The target is a DUF305 domain-containing protein, or possibly one domain of it: MTRTSFALAALLAIGLSAGAAQAQQHHGHGSPAASTSSDSAATKAYREANTKMHKNMDLAFTGDADADFVRGMIPHHQGAIDMAKVVLAHGKDPEIRKLAEGVIREQEKEIAMMQDWLKKNGK

The starting design is a 64-residue minibinder: SDDDRFFGYMTLYLKAYIKYKKNGGAPKYRREMDAYLQKMEEIAKNDPSGELRYMIWMLASTFS

Predicted complex (target, then binder):
Amino acid sequence: MTRTSFALAALLAIGLSAGAAQAQQHHGHGSPAASTSSDSAATKAYREANTKMHKNMDLAFTGDADADFVRGMIPHHQGAIDMAKVVLAHGKDPEIRKLAEGVIREQEKEIAMMQDWLKKNGK
Amino acid sequence: SDDDRFFGYMTLYLKAYIKYKKNGGAPKYRREMDAYLQKMEEIAKNDPSGELRYMIWMLASTFS
């Protein structure tokens, strides 16, 4: 029951998905083992955030293209925030953590604007 | 594990995005982002849940 079309619009951003030679690039994984349970916890948290976002974006269209776009974008933004919170809970890289803080701040601001638009337009 | 490899490439993708923004959108950093996204896509093709492919979509739409 995927009545949400905005996921299809985002596929335009993946212009390189079909590939030229996907040479197997081998990066050194399995280097000095940090706690594997900590890594598993972050991975689990990322998957949980993604599953929640996917569920919340399963919206019925009303036929109002503007309102339908806005209603779909709110859970998309919340999903990005949830993943950024996973970074802040489990991530150690200072630059990535700073990016995550920025994602939360900017996406919360955009959610507030979208909620305000819905209110002002009786949606 | 494949998941650990995927999220390792996600970290490199995000580092490339930071360089991209710091350098005024210079195309070589976009190419780095695309290269790491491609590696994530190769791993996601083998994820029977489909969740990793959905996560790629979210990353590309958030950090474009």

The site is largely helical, and the binder meets it mainly through helices 1 and 3. Helix 1 lies against target T43, Y46, M83, I96 and L99, with salt bridges from binder D3, K15 and K22 to target R47, D93 and E95, respectively. The loop before helix 3 also reaches target R47. Helix 3 covers a surface where nonpolar target M53, M57, A80 and M83 lie alongside polar N50, H54 and H76. All structures and binding effects described here are computed, not measured.

The first step, M58P in helix 3, scores below the starting design, which remains the current lead. Binder M58 rests against target M53, A80 and M83, whereas the proline variant cannot be placed reliably on the target. Proline lacks both the reach of methionine and the backbone NH needed for helical hydrogen bonding, so it probably costs packing and distorts the helix.

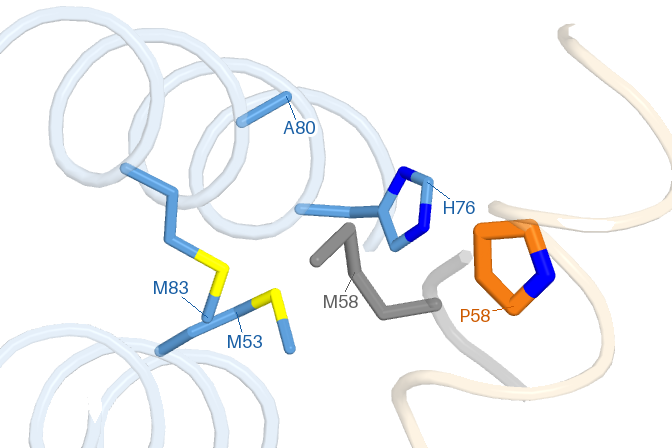
M58P beside target M53, H76, A80 and M83, with the old side chain in gray, the new one in orange and target residues in blue. In every panel, a dashed line is a polar contact in that particular model; only those that persist from model to model count as bonds in the text.

With Y17E in helix 1, predicted binding is reduced. The tyrosine ring lies against target L99, and with glutamate the arrangement of the complex becomes uncertain. A carboxylate is costly to remove from water and finds no partner in a leucine side chain, which may explain the loss.

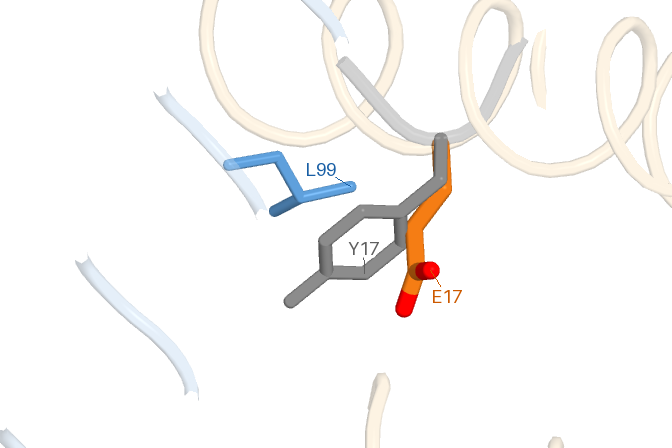
Y17E near target L99, with the variant superposed on the earlier design's pose.

E51D, at the start of helix 3, leaves predicted binding essentially unchanged and is not kept. Both residues make a backbone hydrogen bond with target N50. As the binder shifts, the shorter aspartate trades a further hydrogen bond with N50 for bonds to target T51 and H54. The charge is conserved, and the exchange of polar partners appears roughly even.

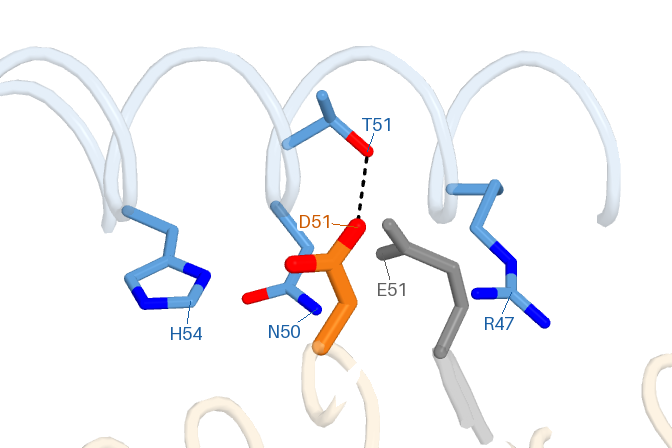
E51D with target R47, N50, T51 and H54.

I18F in helix 1 scores below the current lead. Isoleucine fits among target E95, I96 and L99, while the phenylalanine variant has no dependable placement. Both side chains are hydrophobic, so the likely difficulty is shape: a long, flat ring may not fit where a compact, branched group does.

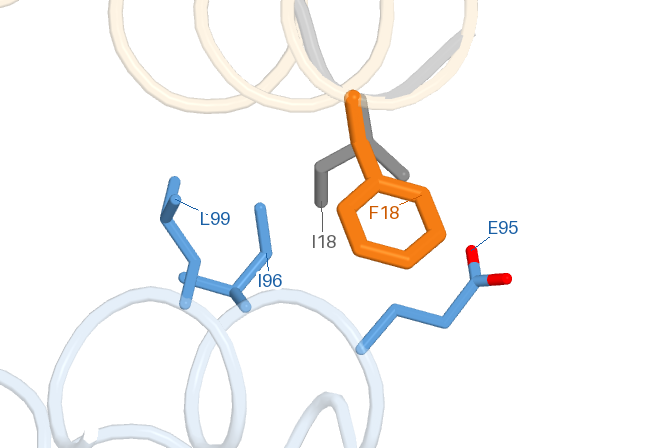
I18F among target E95, I96 and L99, with the variant superposed on the earlier design's pose.

Y54F in helix 3 improves predicted binding and becomes the current lead. The ring keeps its contacts with target M53 and H54 and, in a shifted pose, also reaches target M57. Only a hydroxyl group is removed, suggesting that this methionine-rich patch prefers a ring without a polar tip.

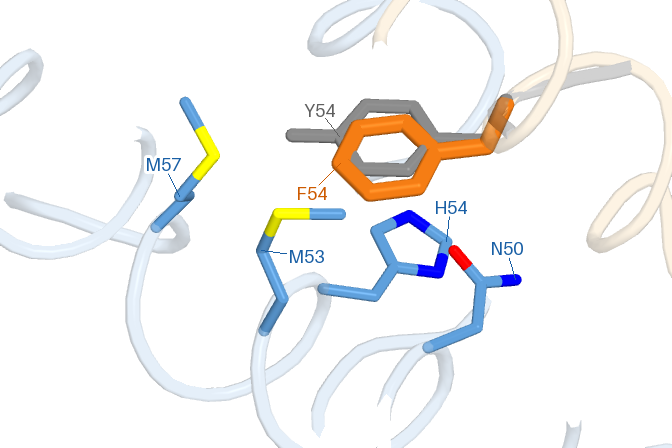
Y54F with target N50, M53, H54 and M57, the old binder overlaid on the new pose.

M58F, one helical turn further along, scores far above the current lead and is carried forward with Y54F. Phenylalanine retains the contacts with target M53, A80 and M83 and adds target G79. Small glycine and alanine residues leave room on a helix surface, which a broad ring plausibly fills better than methionine. The binder also moves, so that its T62 gains a hydrogen bond to target H76 while its F54 loses touch with target M57.

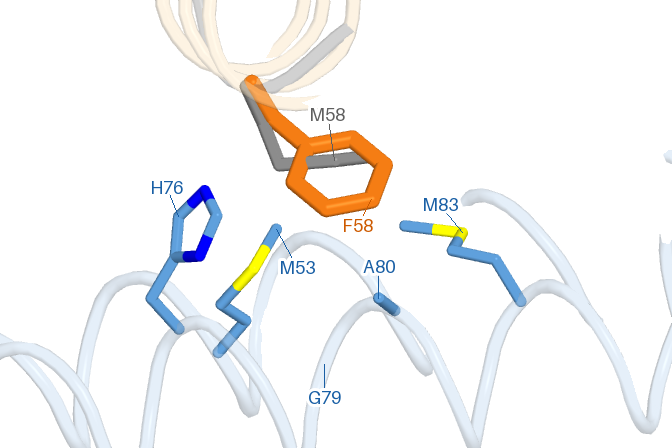
M58F with target M53, H76, G79, A80 and M83, the old binder overlaid on the new pose.

Predicted binding is greatly reduced by F54L. Phenylalanine spans target M53 and H54, but leucine touches only H54. In the altered pose, binder E51 also leaves target H54 for a salt bridge with target R47 and a hydrogen bond with target T51. Hydrophobicity alone seems insufficient at binder position 54, where the reach and flat face of the ring probably matter.

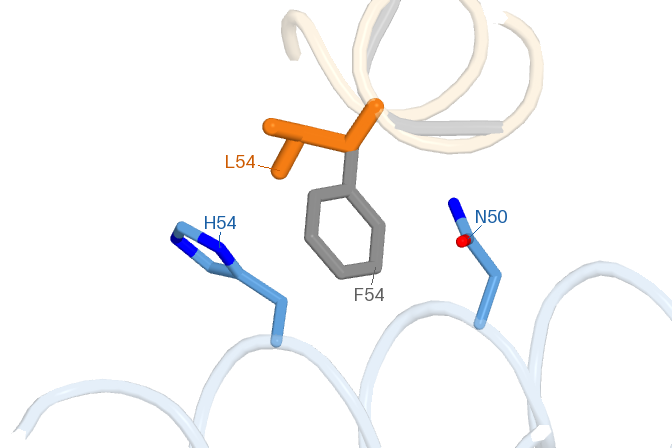
F54L with target N50 and H54, the old binder overlaid on the new pose.

D47V, in the loop before helix 3, scores far below the current lead. The aspartate forms a salt bridge with target R47, whereas valine makes no lasting contact with the target. The binder shifts, and its L52 also loses contact with that arginine. The charge pair may therefore both attract the target and hold the arginine where the leucine can lie against it.

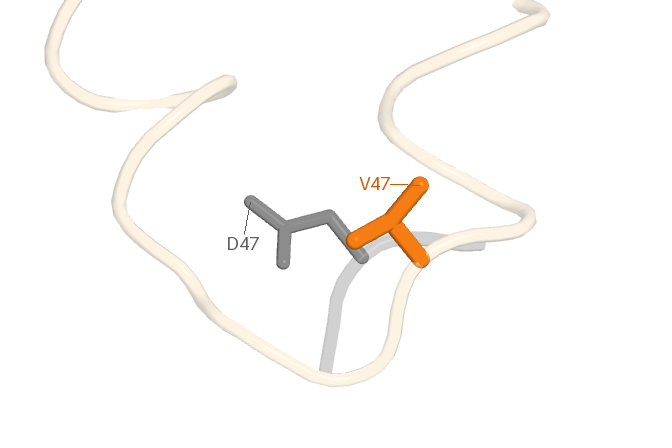
D47V, with the old binder overlaid on the new pose and no target residue near enough to draw.

In the same loop, G50Y reduces predicted binding. Neither residue has a persistent target contact, so direct interactions do not explain the result, although the pose changes. Glycine permits backbone angles that other residues adopt poorly, and the turn into helix 3 may need that freedom.

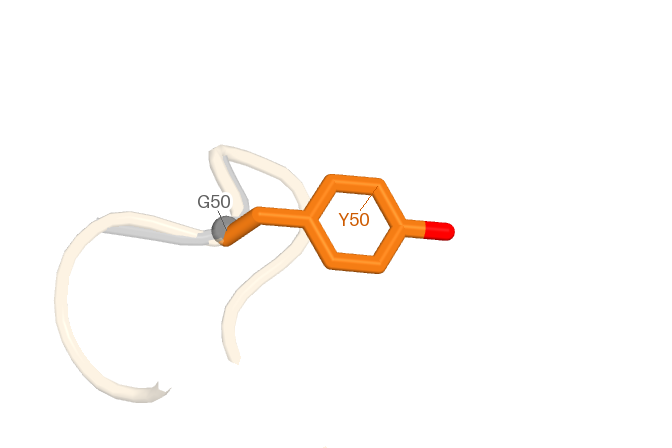
G50Y, with the old binder overlaid on the new pose and no target residue in drawing range.

R53Y in helix 3 scores about level with the current lead, and the arginine stays. Neither side chain engages the target steadily. Tolerance of such different chemistry, a positive charge or a neutral ring, is consistent with a position that contributes little to the interface.

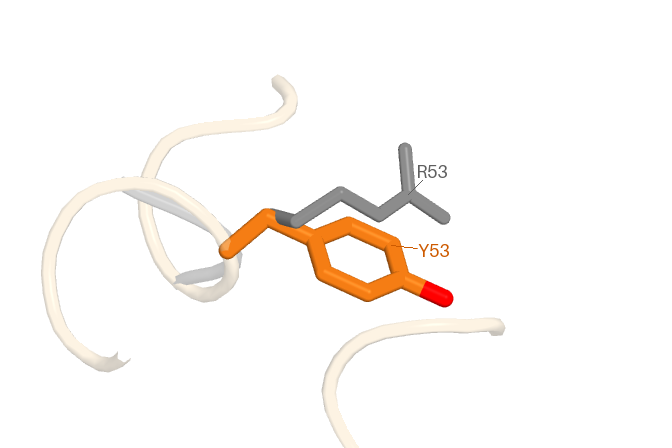
R53Y, with the old binder overlaid on the new pose and no target residue close enough to show.

With E51N, predicted binding is reduced. In the current lead, binder E51 lies against target H54 and hydrogen-bonds to it, besides making its backbone bond with target N50. Asparagine keeps the backbone bond but, as the pose shifts, leaves H54, hydrogen-bonding to target R47, N50 and T51 and resting against R47 and N50. Since aspartate is tolerated in an earlier design, the negative charge may matter more than the added hydrogen bonds.

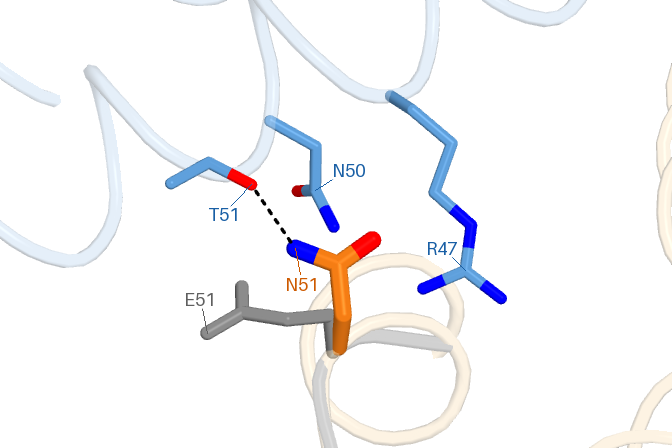
E51N with target R47, N50 and T51, the old binder overlaid on the new pose.

The next step, F54Q, scores far below the current lead. Glutamine touches target H54 and hydrogen-bonds to it, but gives up target M53. The binder resettles, with its F58 losing target G79 and its E51 turning from target H54 to R47 and T51. As with leucine, the result suggests that an aromatic ring covering target M53 is hard to replace, even with a new hydrogen bond in exchange.

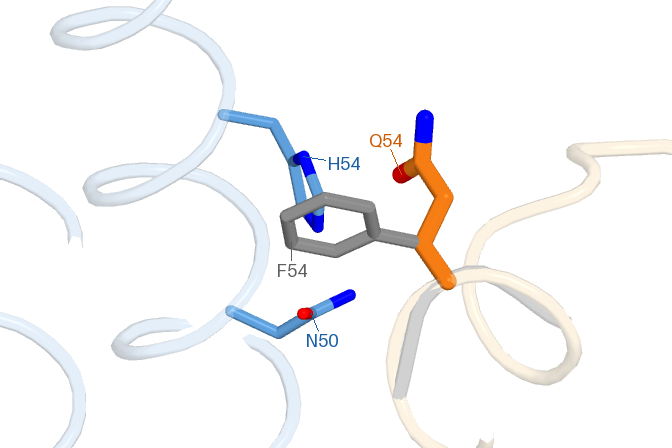
F54Q with target N50 and H54, the old binder overlaid on the new pose.

F7L in helix 1 reduces predicted binding. Phenylalanine contacts target T43 and Y46, while leucine keeps only Y46. The accompanying shift lets binder E51 form another hydrogen bond with target N50 and brings binder M55 against target Y46. These gains apparently do not offset the loss of the larger aromatic surface.

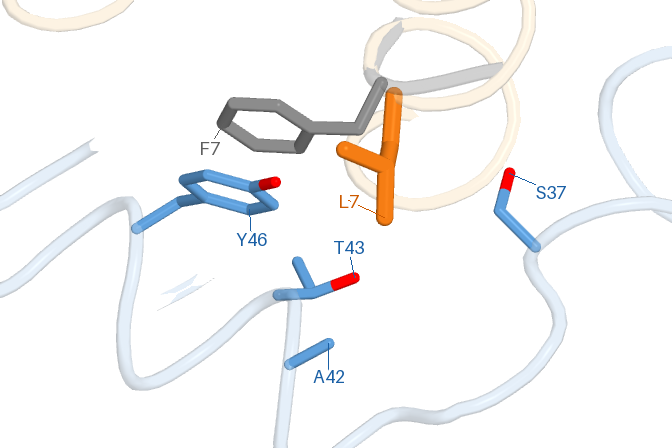
F7L with target S37, A42, T43 and Y46, the old binder overlaid on the new pose.

For F58L, predicted binding is sharply reduced. Leucine keeps target M53 and A80 and picks up H76, but no longer reaches G79 or M83. In the new pose binder M10 meets target M83, binder T62 loses its bond to target H76, and binder E51 again exchanges target H54 for R47 and T51. A branched side chain seems to fill this hollow poorly and to seat helix 3 differently.

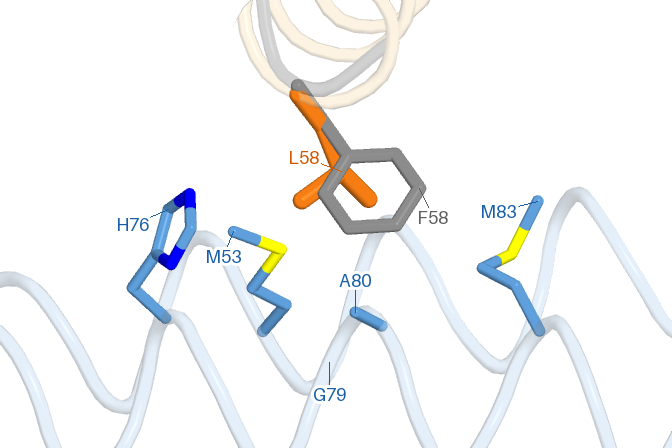
F58L with target M53, H76, G79, A80 and M83, the old binder overlaid on the new pose.

M55F in helix 3 scores above the current lead and is kept alongside F54 and F58. Old and new side chains both contact target N50 and M83, and the shift in pose takes binder F58 away from target G79. The contacts alone thus do not account for the gain. A rigid ring may cover the same partners more fully, with less flexibility to lose than methionine.

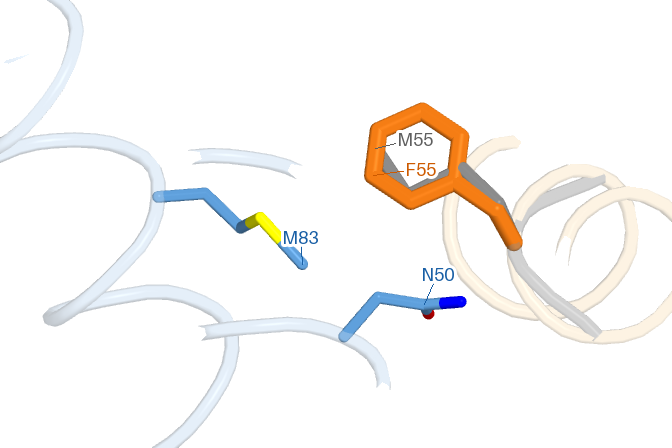
M55F with target N50 and M83, the old binder overlaid on the new pose.

F58M, which restores the starting residue with F55 now present, reduces predicted binding. Methionine touches the same target residues, M53, A80 and M83, but the binder moves and its T62 loses the hydrogen bond to target H76. Binder S1 gains a hydrogen bond to target D39, while binder D3 and D4 come close to that like charge. The ring's advantage may lie partly in how it positions the whole binder, since it persists without the contact to target G79.

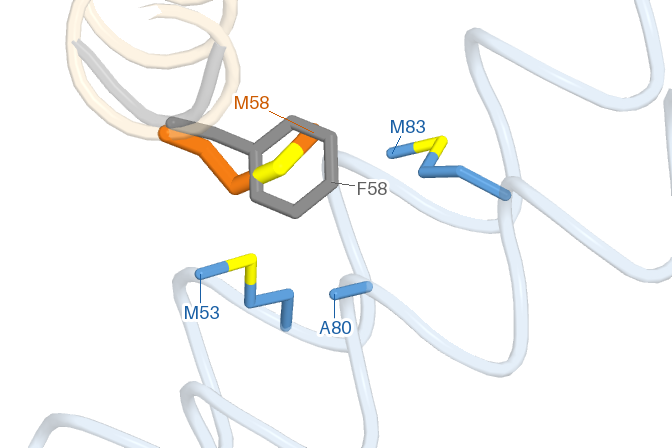
F58M with target M53, A80 and M83, the old binder overlaid on the new pose.

I56Y in helix 3 scores far below the current lead. Neither residue holds a contact with the target, and although the pose shifts and binder F58 now touches target H76, the contacts offer no clear cause. One possibility is that isoleucine supports packing between the binder's own helices, which a bulkier tyrosine disturbs.

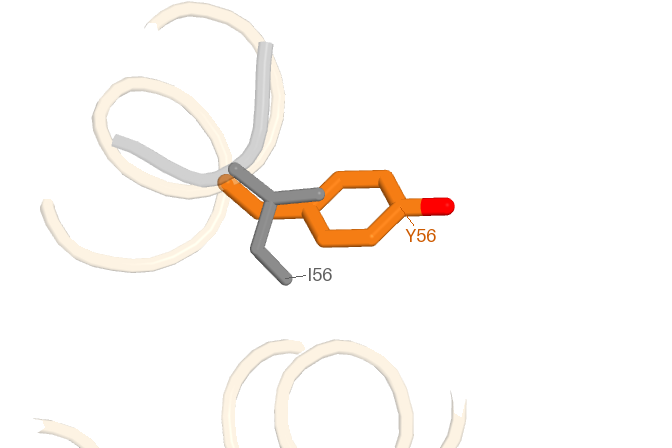
I56Y, with the old binder overlaid on the new pose and no target residue near enough to draw.

The best design overall carries the changes Y54F, M55F and M58F. It scores far above the starting design, and its interface is predicted with confidence.

Its sequence is: SDDDRFFGYMTLYLKAYIKYKKNGGAPKYRREMDAYLQKMEEIAKNDPSGELRFFIWFLASTFS

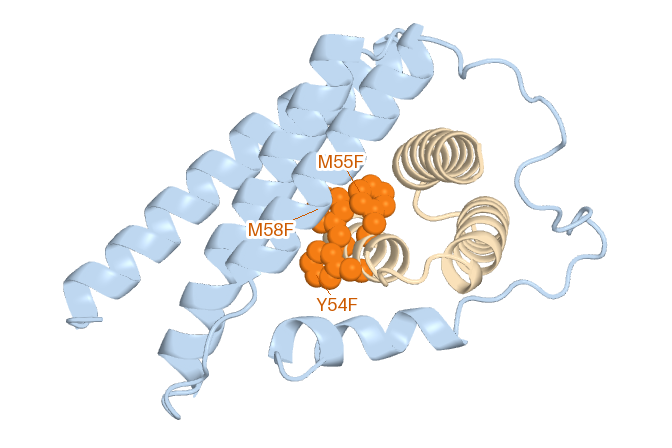
The whole final complex, with the target in pale blue, the binder in pale orange and the side chains that differ from the start as orange spheres.

Against this target, the predictions favor an aromatic face on binder helix 3. F54 covers target N50, M53 and H54, F55 meets target N50 and M83, and F58, which gives the largest predicted improvement, sits against target M53, A80 and M83. Phenylalanine is preferred to tyrosine, leucine and glutamine at position 54, to methionine at 55, and to methionine and leucine at 58. On helix 1 the preferred shape depends on position: a ring at F7 against target T43 and Y46, tyrosine over an acid at 17 beside target L99, and compact isoleucine at 18 among target E95, I96 and L99.

Around this nonpolar core, the predictions favor binder D47 paired with target R47, and an acidic residue at binder position 51 near target N50 and H54. The modelled interface also includes salt bridges from binder D3, K15 and K22, packing by binder M10, L14, L52, W57 and F63, and hydrogen bonds from binder S61 and T62 to target H76, although no step tests these positions. The predictions argue against proline at binder position 58, leucine in place of the interface phenylalanines, and loss of the negative charge at 47 or 51. They also disfavor tyrosine at binder G50 and I56, positions that affect predicted binding without steadily touching the target.